# Side-chain changes in a minibinder directed at RuvC

The site on RuvC, the bacterial Holliday junction nuclease, posed a problem of mixed chemistry. Its largely helical surface placed hydrophobic side chains among charged and polar ones, so a binder had to cover the nonpolar patches without stranding the neighboring charges. All structures and binding outcomes described here were computed by a model, and none was measured.

Target sequence: MSYIGIDNGVSGTIGILGAPISPQFIYTPVKSELNYTKKKSNITRINTSLLKSTLSQFKPKMVLIERPMVNPSRFQATSSALRALEATLIVLEELNLPYQYIDSKEWQKELLPSGIKGSANLKEASKQIGCRLFPEFCSEIEKHGDADGLLIAEYCRRHYAI

Starting binder sequence: QYYDDDDDDDDDRDGDSDRDRELRRLFDLLFRAYEAAGGPRERLRLADAFLEALDGDEDARERFLRALQ

Structure prediction before any mutation:
């Protein structure tokens, strides 16, 4: 039985856990598209075909996907996060996979040290805890800059295993 | 994200300030439409239309407003 954690976004990651499968930590599949607006030649989107083929290999008991931060002063980032979320949900629903939202504070409170302030410090703690729990992925975690997909999957495993 | 009437509107600053107020209003309309949407396919269409309104001209903003219906 597997447990999946999704750090939402075109720069996000996916963690896949649950013996007997080997743990996985991957970049979320994306693609570049042309001509989505008159003023830009490219945008990055979730590659739904590749995401679907990737996730179809598993029968997860639960998929946790992190709820995007909605910030009205950052229209471009919020728009990108919303588009990524909905594309990801389309894939989960097409595969009939069980999913729930998770807020970042839920898994951070359980897995990271208390009292951390600021996004840079939270990313550093995510890297350190991820490398401790999953040393086999430490190179990928360091290159990515956080371990959020893996840690969301670990939270999922702890709460949905039995 | 929630607010639906904090804006008193206008203040005659530069055009970037007016642009930001227009975009905030469109963003609020997006979220109201999200609450009414039937699923992620409809929400993705709305978010794509909003992206066009972010970077586009008046035709793109009109398409976004039409997509809210």
């Amino acid at each position: 039985m597997s447990y999946i954690g999704i750090d939402n976004g075109v720069s996000g990651t996916i963690g896949i856990l649950g013996a007997p499968i080997s743990p996985q930590f991957i970049y979320t599949p994306v693609k570049s598209e042309l001509n989505y607006t008159k003023k830009k030649s490219n945008i990055t989107r979730i590659n739904t075909s590749l995401l679907k083929s990737t996730l179809s290999q598993f029968k997860p008991k639960m998929v946790l996907i992190e709820r995007p931060m909605v910030n009205p002063s950052r229209f471009q980032a919020t728009s990108s996060a919303l588009r990524a979320l909905e594309a990801t949900l389309i894939v989960l629903e097409e595969l009939n996979l069980p999913y729930q939202y998770i807020d970042s504070k839920e898994w951070q409170k359980e897995l990271l040290p208390s009292g951390i302030k600021g996004s840079a410090n939270l990313k550093e703690a995510s890297k350190q805890i991820g490398c401790r729990l999953f040393p086999e992925f430490c190179s990928e975690i360091e290159k990515h800059g956080d371990a959020d997909g893996l840690l969301i999957a670990e939270y999922c495993r702890r709460h949905y295993a039995i | 994200q929630y607010y639906d009437d904090d804006d008193d509107d206008d203040d005659d600053r530069d055009g970037d300030s007016d642009r930001d107020r227009e975009l905030r209003r469109l963003f609020d309309l997006l979220f109201r439409a999200y609450e009414a949407a039937g699923g992620p396919r409809e929400r993705l269409r709305l978010a794509d239309a909003f992206l066009e309104a972010l970077d586009g001209d008046e035709d793109a903003r009109e398409r976004f407003l039409r997509a809210l219906q």

The 69-residue minibinder met the target mainly through its first two helices. At each step, a script made changes in the binder's parent sequence, meaning the best design up to that point, and the variant was compared with that parent.

## p.Gln1Phe + p.Arg43Lys + p.Asp48Ser + p.Asp59Ala

In binder helix 2, Arg43 formed a salt bridge with target Glu86, and Asp48 formed one with target Arg45. The binder's N-terminal Gln1 and its helix 3 residue Asp59 had no lasting target contacts. The variant was predicted to bind far worse and was discarded.

The model could not place it reliably. Serine removed a charge and lysine offered fewer hydrogen bonds than arginine, so weakened ion pairing was a plausible cause, although no single change could be blamed.

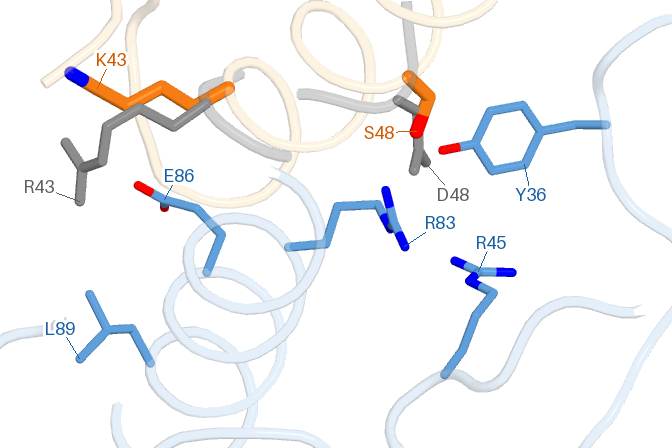
Binder changes p.Asp48Ser and p.Arg43Lys are shown with target Tyr36, Arg45, Arg83, Glu86 and Leu89, with old side chains gray, new ones orange and target residues blue. Throughout, dashed lines are the polar contacts of just the one model drawn; the text counts only contacts that most of the models share.

## p.Ala47Val

Ala47, in binder helix 2, only grazed target Ser79 and Arg83. With valine there, predicted affinity increased, and the variant became the parent sequence.

Val47 packed against target Ser79, Leu82 and Arg83. The pose shifted, and binder Leu51 exchanged its contact with target Ile43 for one with Ser79. The extra methyl groups probably filled space that alanine had left against the target helix.

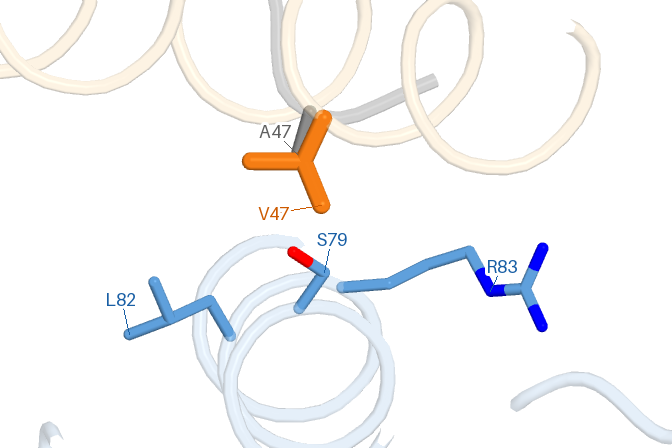
Binder change p.Ala47Val is shown with target Ser79, Leu82 and Arg83.

## p.Glu52Ala

Glu52 of binder helix 2 rested against target Tyr36. Replacing it with alanine left predicted affinity essentially unchanged, so the parent sequence was retained.

Ala52 still touched the tyrosine, suggesting that this contact needed neither the charge nor the length of glutamate.

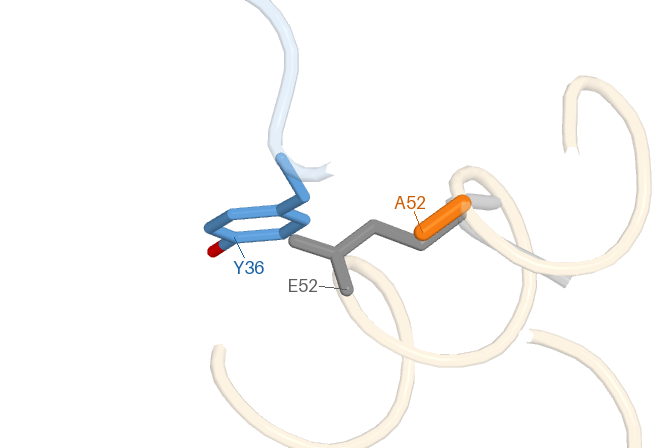
Binder change p.Glu52Ala is shown with target Tyr36.

## p.Leu51Ser

In binder helix 2, Leu51 packed against target Ser79 and Arg83 and made a backbone hydrogen bond to target Tyr36. The serine variant came out about level in the prediction and was not adopted.

Ser51 hydrogen-bonded to target Arg83, while binder Asp48 lost its salt bridge to that arginine. Binder Phe27 and Leu44 gained contacts with target Val70 and Glu86, respectively. These gains and losses may have cancelled.

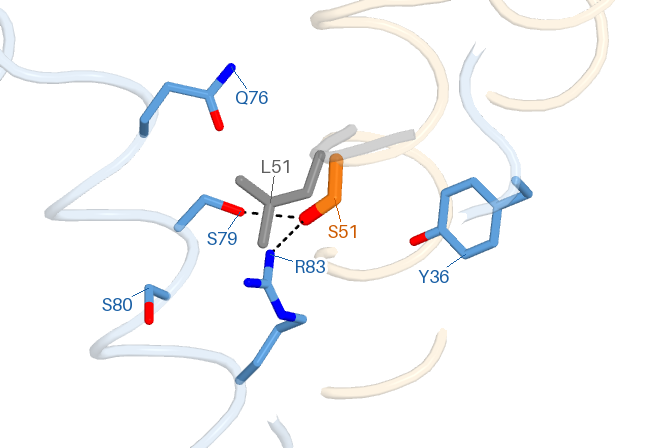
Binder change p.Leu51Ser is shown with target Tyr36, Gln76, Ser79, Ser80 and Arg83.

## p.Tyr34Trp

Tyr34, in binder helix 1, lay against target Leu82 and Glu86 and hydrogen-bonded to the glutamate. Tryptophan was computed to be strongly unfavorable, and the tyrosine stayed.

Trp34 kept the same partners and a hydrogen bond to target Glu86, so the contacts did not explain the loss. The pose did shift, possibly to accommodate the bulkier indole ring.

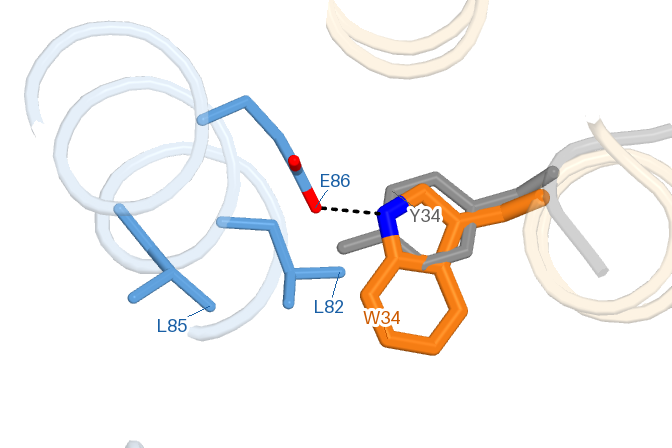
Binder change p.Tyr34Trp is shown with target Leu82, Leu85 and Glu86.

## p.Phe27Thr

The ring of Phe27, in binder helix 1, sat against target Pro72, Phe75 and Thr78. With threonine in its place, predicted affinity decreased sharply, and the change was dropped.

No dependable pose emerged. A short, partly polar side chain presumably could not cover the surface that the ring had buried. Because this change was made alone, it marked position 27 as a likely anchor.

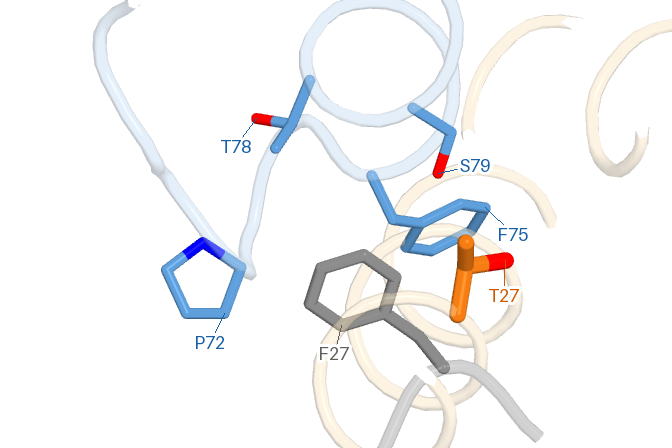
Binder change p.Phe27Thr is shown with target Pro72, Phe75, Thr78 and Ser79, the variant laid onto the earlier design's pose.

## p.Arg24Ala + p.Leu44Gln + p.Phe50Asn + p.Leu51Asp

Arg24 of binder helix 1 touched target Ser73 and Phe75. In binder helix 2, Leu44 contacted target Arg83, Ala87 and Ile90, Phe50 contacted Phe75 and Ser79, and Leu51 contacted Ser79, Arg83 and Tyr36. The variant came out far behind in the prediction and was set aside.

Its placement on the target was uncertain. Shortening the arginine while making the hydrophobic positions polar probably removed too much packing surface, but the individual contributions were not separable.

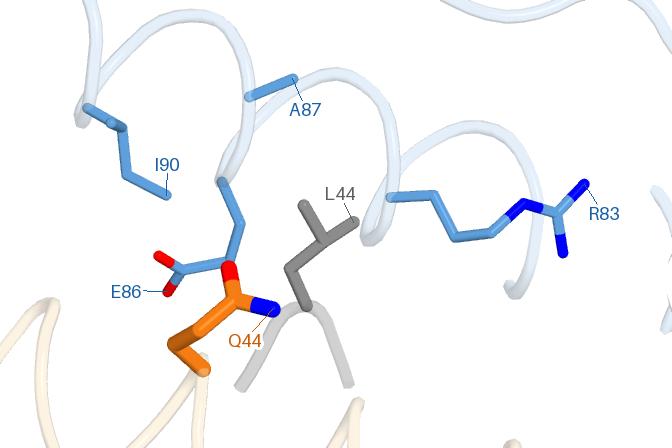
Binder change p.Leu44Gln is shown with target Arg83, Glu86, Ala87 and Ile90.

## p.Leu23Ala + p.Tyr34Phe + p.Leu44Phe + p.Val47Gln

Binder Leu23, in helix 1, touched target Phe75, and binder Tyr34 packed against Leu82 and hydrogen-bonded to Glu86. Binder Leu44 and Val47 together covered target Ser79, Leu82, Arg83, Ala87 and Ile90. The combination was computed to be highly unfavorable, leaving the parent sequence in place.

The model found no convincing arrangement. Possible causes included reduced packing at binder position 23, loss of the hydroxyl at 34, crowding at 44 and a polar amide at 47.

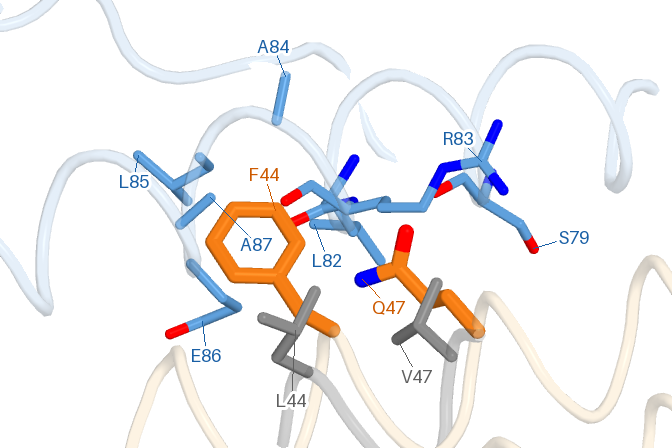
Binder changes p.Leu44Phe and p.Val47Gln are shown with target Ser79 and Leu82 through Ala87, the variant laid onto the earlier design's pose.

## p.Leu23Tyr + p.Pro40Asn + p.Phe50Ser + p.Leu51Asn

Binder Leu23 and Phe50 both contacted target Phe75, and binder Phe50 and Leu51 shared target Ser79. Pro40, early in binder helix 2, lay against target Glu86, Ile90 and Glu93. This variant was predicted to bind much worse and was not kept.

It had no well-defined pose. Since serine alone had been tolerated at binder position 51, losing that leucine seemed an insufficient explanation. Removal of the Phe50 ring or of the rigid proline may have mattered, though neither was tested alone.

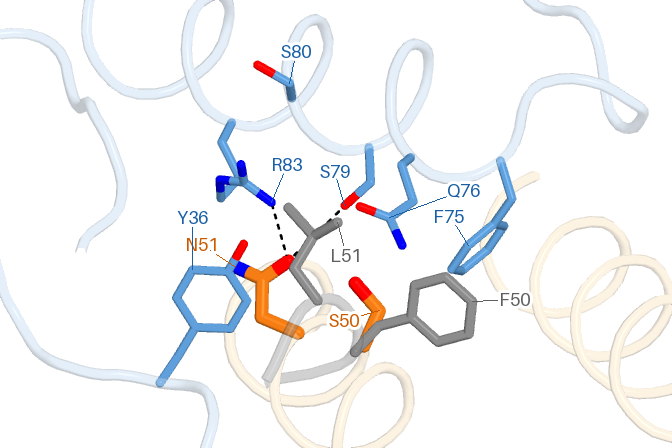
Binder changes p.Leu51Asn and p.Phe50Ser are shown with target Tyr36, Phe75, Gln76, Ser79, Ser80 and Arg83.

## p.Tyr3Glu + p.Asp10Phe + p.Arg24Lys + p.Asp28Ile

Binder Arg24 touched target Ser73 and Phe75. Tyr3 and Asp10 in the binder's N-terminal loop, like Asp28 in its first helix, had no persistent target partners. The variant came out ahead in the prediction, and all four changes entered the parent sequence.

Lys24 packed against target Pro72 and Phe75 and hydrogen-bonded to Ser73. Ile28 brushed target Pro72, Glu3 brushed target Met69, and Phe10 found no regular partner. Binder Phe27 and Phe31 gained contacts with target Val70 and Leu82, respectively. Helix 1 may have fitted more closely against the target loop, but the gain belonged to the set as a whole.

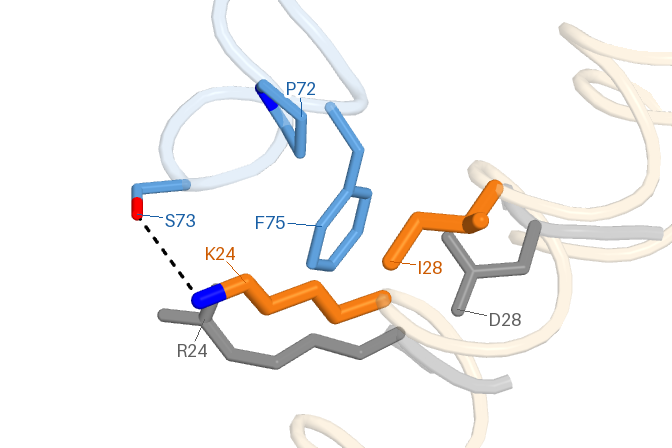
Binder changes p.Arg24Lys and p.Asp28Ile are shown with target Pro72, Ser73 and Phe75.

## p.Tyr2Trp + p.Asp4Phe + p.Lys24Arg + p.Ile28Val

Binder loop residues Tyr2 and Asp4 made no sustained target contacts. Binder Lys24 engaged target Pro72, Ser73 and Phe75, while Ile28 lightly touched Pro72. Predicted affinity barely moved, and the parent sequence stood.

Trp2 packed against target Arg67, Pro68, Val70 and Leu82, and Phe4 against Val70. Binder Gln1 and Glu3 gained backbone hydrogen bonds to target Arg67 and Val70, respectively. However, Arg24 lacked the bond to target Ser73, Val28 lost contact, and Glu3 approached the like-charged target Asp103. These costs, along with that of ordering a flexible loop, may have offset the added packing.

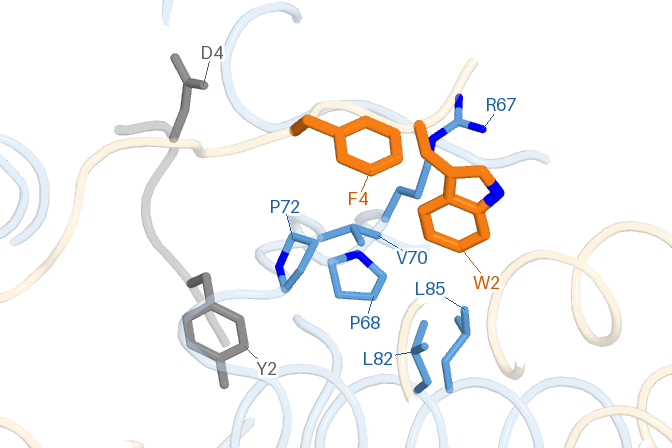
Binder changes p.Tyr2Trp and p.Asp4Phe are shown with target Arg67, Pro68, Val70, Pro72, Leu82 and Leu85, the old binder laid onto the new pose.

## p.Asp4Ile

Asp4, in the binder's N-terminal loop, had no stable target partner. The isoleucine variant was predicted to bind about as well as the parent sequence, which was kept.

Ile4 reached target Val70, as phenylalanine had done. A hydrophobic contact from this peripheral position apparently added little.

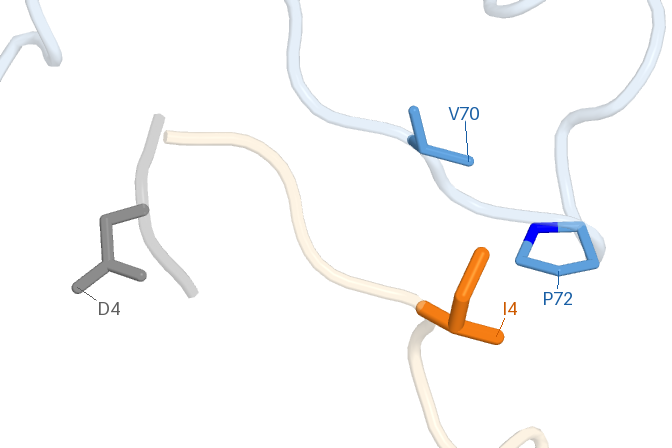
Binder change p.Asp4Ile is shown with target Val70 and Pro72, the old binder laid onto the new pose.

## p.Glu3Asp + p.Asp4Ala + p.Leu23Glu + p.Leu51Val

Binder Glu3 grazed target Met69, and Asp4 had no steady partner. Binder Leu23 contacted target Phe75, and Leu51 contacted Ser79 and Arg83. Predicted affinity decreased, and the variant was rejected.

Neither Asp3 nor Ala4 held a target contact. Glu23 remained against target Phe75, and Val51 packed against target Tyr36 instead of its former partners. Binder Lys24 lost target Pro72 and Ser73, and binder Phe27 lost Val70. A carboxylate beside the aromatic ring may have unsettled helix 1, although that change was not isolated.

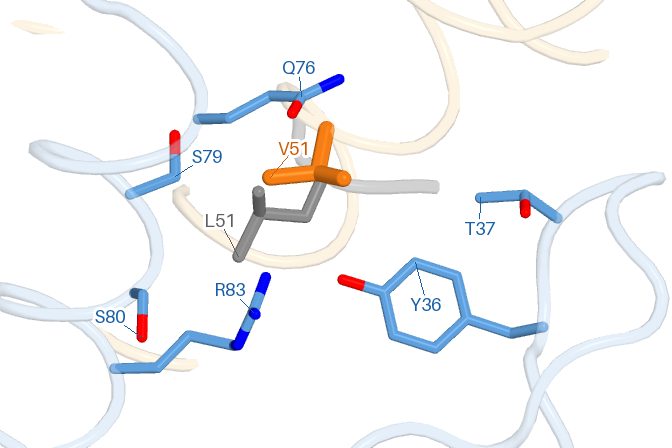
Binder change p.Leu51Val is shown with target Tyr36, Thr37, Gln76, Ser79, Ser80 and Arg83.

## p.Asp12Glu

Binder loop residue Asp12 did not consistently touch the target. Glutamate was computed to be neutral and was not carried forward.

Glu12 likewise made no lasting contact, as might be expected for a conservative change outside the interface. Binder Glu52 lost its contact with target Tyr36 without evident cost.

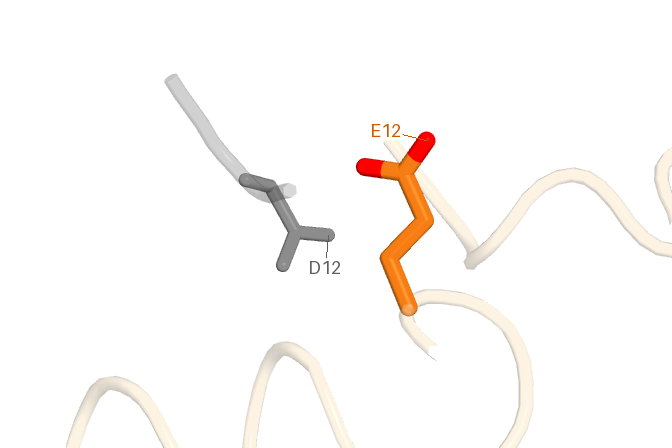
Binder change p.Asp12Glu is shown with the old binder laid onto the new pose and no target residue near enough to be drawn.

## p.Glu3Gln

Glu3 in the binder loop made only glancing contact with target Met69. The glutamine variant came out roughly even in the prediction, so glutamate was retained.

Gln3 had no regular partner, the pose shifted, and binder Pro40 lost contact with target Leu89. The charge at position 3 therefore seemed dispensable.

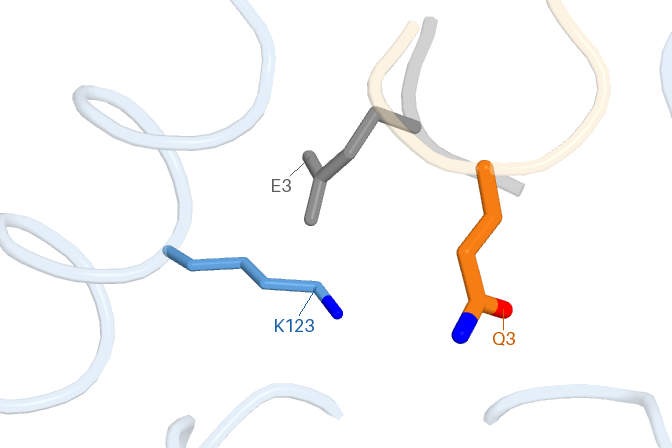
Binder change p.Glu3Gln is shown with target Lys123, the old binder laid onto the new pose.

## p.Arg13Pro

Arg13, also in the binder loop, lacked a steady target contact. Proline made no appreciable difference to predicted affinity, and the parent sequence remained.

Pro13 was equally detached, which probably explained why losing a charge and restricting the backbone mattered so little.

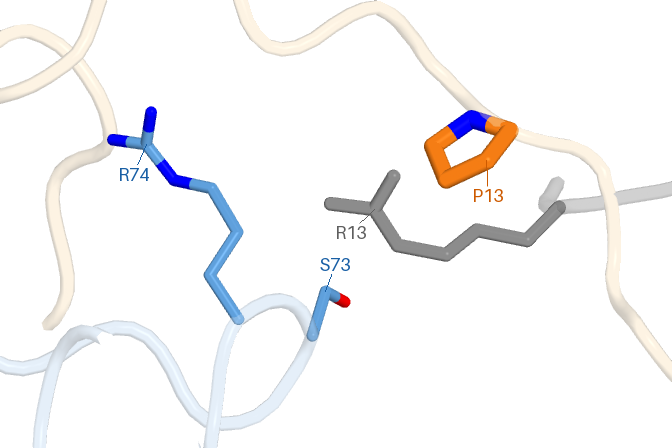
Binder change p.Arg13Pro is shown with target Ser73 and Arg74.

## p.Tyr2Glu + p.Tyr34His + p.Arg43Asn + p.Val47Glu

Binder Tyr2 had no lasting target contact. Binder Tyr34 and Arg43 engaged target Glu86 through a hydrogen bond and a salt bridge, respectively, and Val47 packed against target Ser79, Leu82 and Arg83. The variant was predicted to bind far worse and was discarded.

No reliable complex was obtained. The changes altered both polar partners of target Glu86 and put an acid at a position that had packed against Leu82. Either could have contributed.

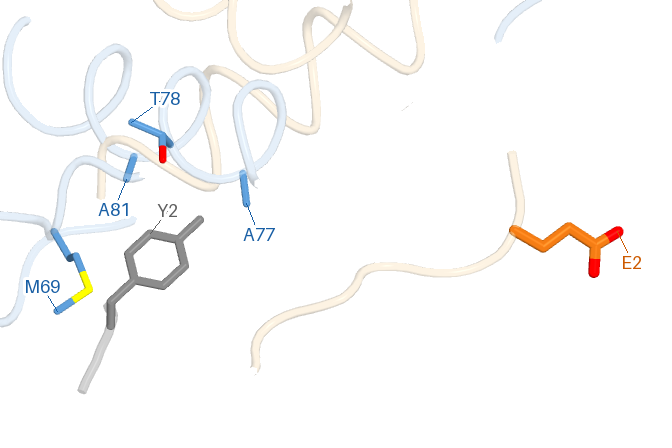
Binder change p.Tyr2Glu is shown with target Met69, Ala77, Thr78 and Ala81, the variant laid onto the earlier design's pose.

## The final design and what the target favored

The best design overall carried p.Tyr3Glu + p.Asp10Phe + p.Arg24Lys + p.Asp28Ile + p.Ala47Val. It was predicted to bind better than the starting sequence, with a confidently modelled interface.

Final binder sequence: QYEDDDDDDFDDRDGDSDRDRELKRLFILLFRAYEAAGGPRERLRLVDAFLEALDGDEDARERFLRALQ

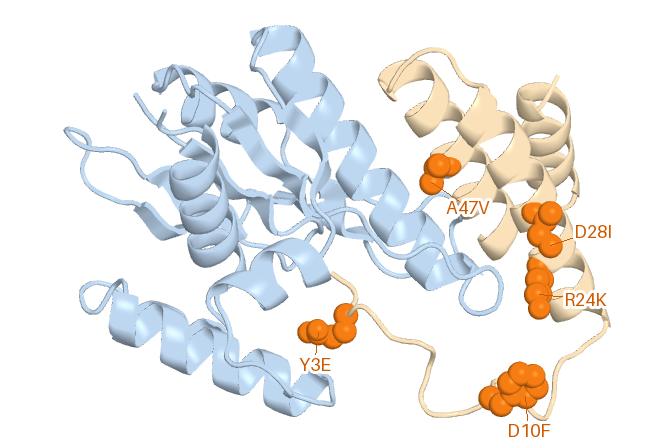
The whole final complex is shown with the target pale blue, the binder pale orange and side chains that differ from the start as orange spheres.

The predictions favored a well-fitted hydrophobic face with complementary polar groups around it. Single changes supported three binder positions most directly: an aromatic ring at 27 against target Pro72, Phe75 and Thr78; tyrosine rather than tryptophan at 34, beside target Leu82 and Glu86; and valine rather than alanine at 47, against target Ser79, Leu82 and Arg83.

Support for the rest came from modelled contacts and combined changes. Binder Leu23, Phe50 and Leu54 surrounded target Phe75, Phe31 covered target Val70 and Leu82, and Pro40 and Leu44 covered target Ile90. Binder Lys24 hydrogen-bonded to target Ser73. Binder Arg41 and Arg43 paired with target Glu94 and Glu86, respectively, and binder Asp48 with target Arg45 and Arg83.

Binder positions 51 and 52 tolerated serine and alanine, respectively, and single changes in the N-terminal loop made little predicted difference. The predictions argued against shrinking Phe27, enlarging Tyr34, making several packing residues polar at once, or disturbing several polar partners of the target's charges together.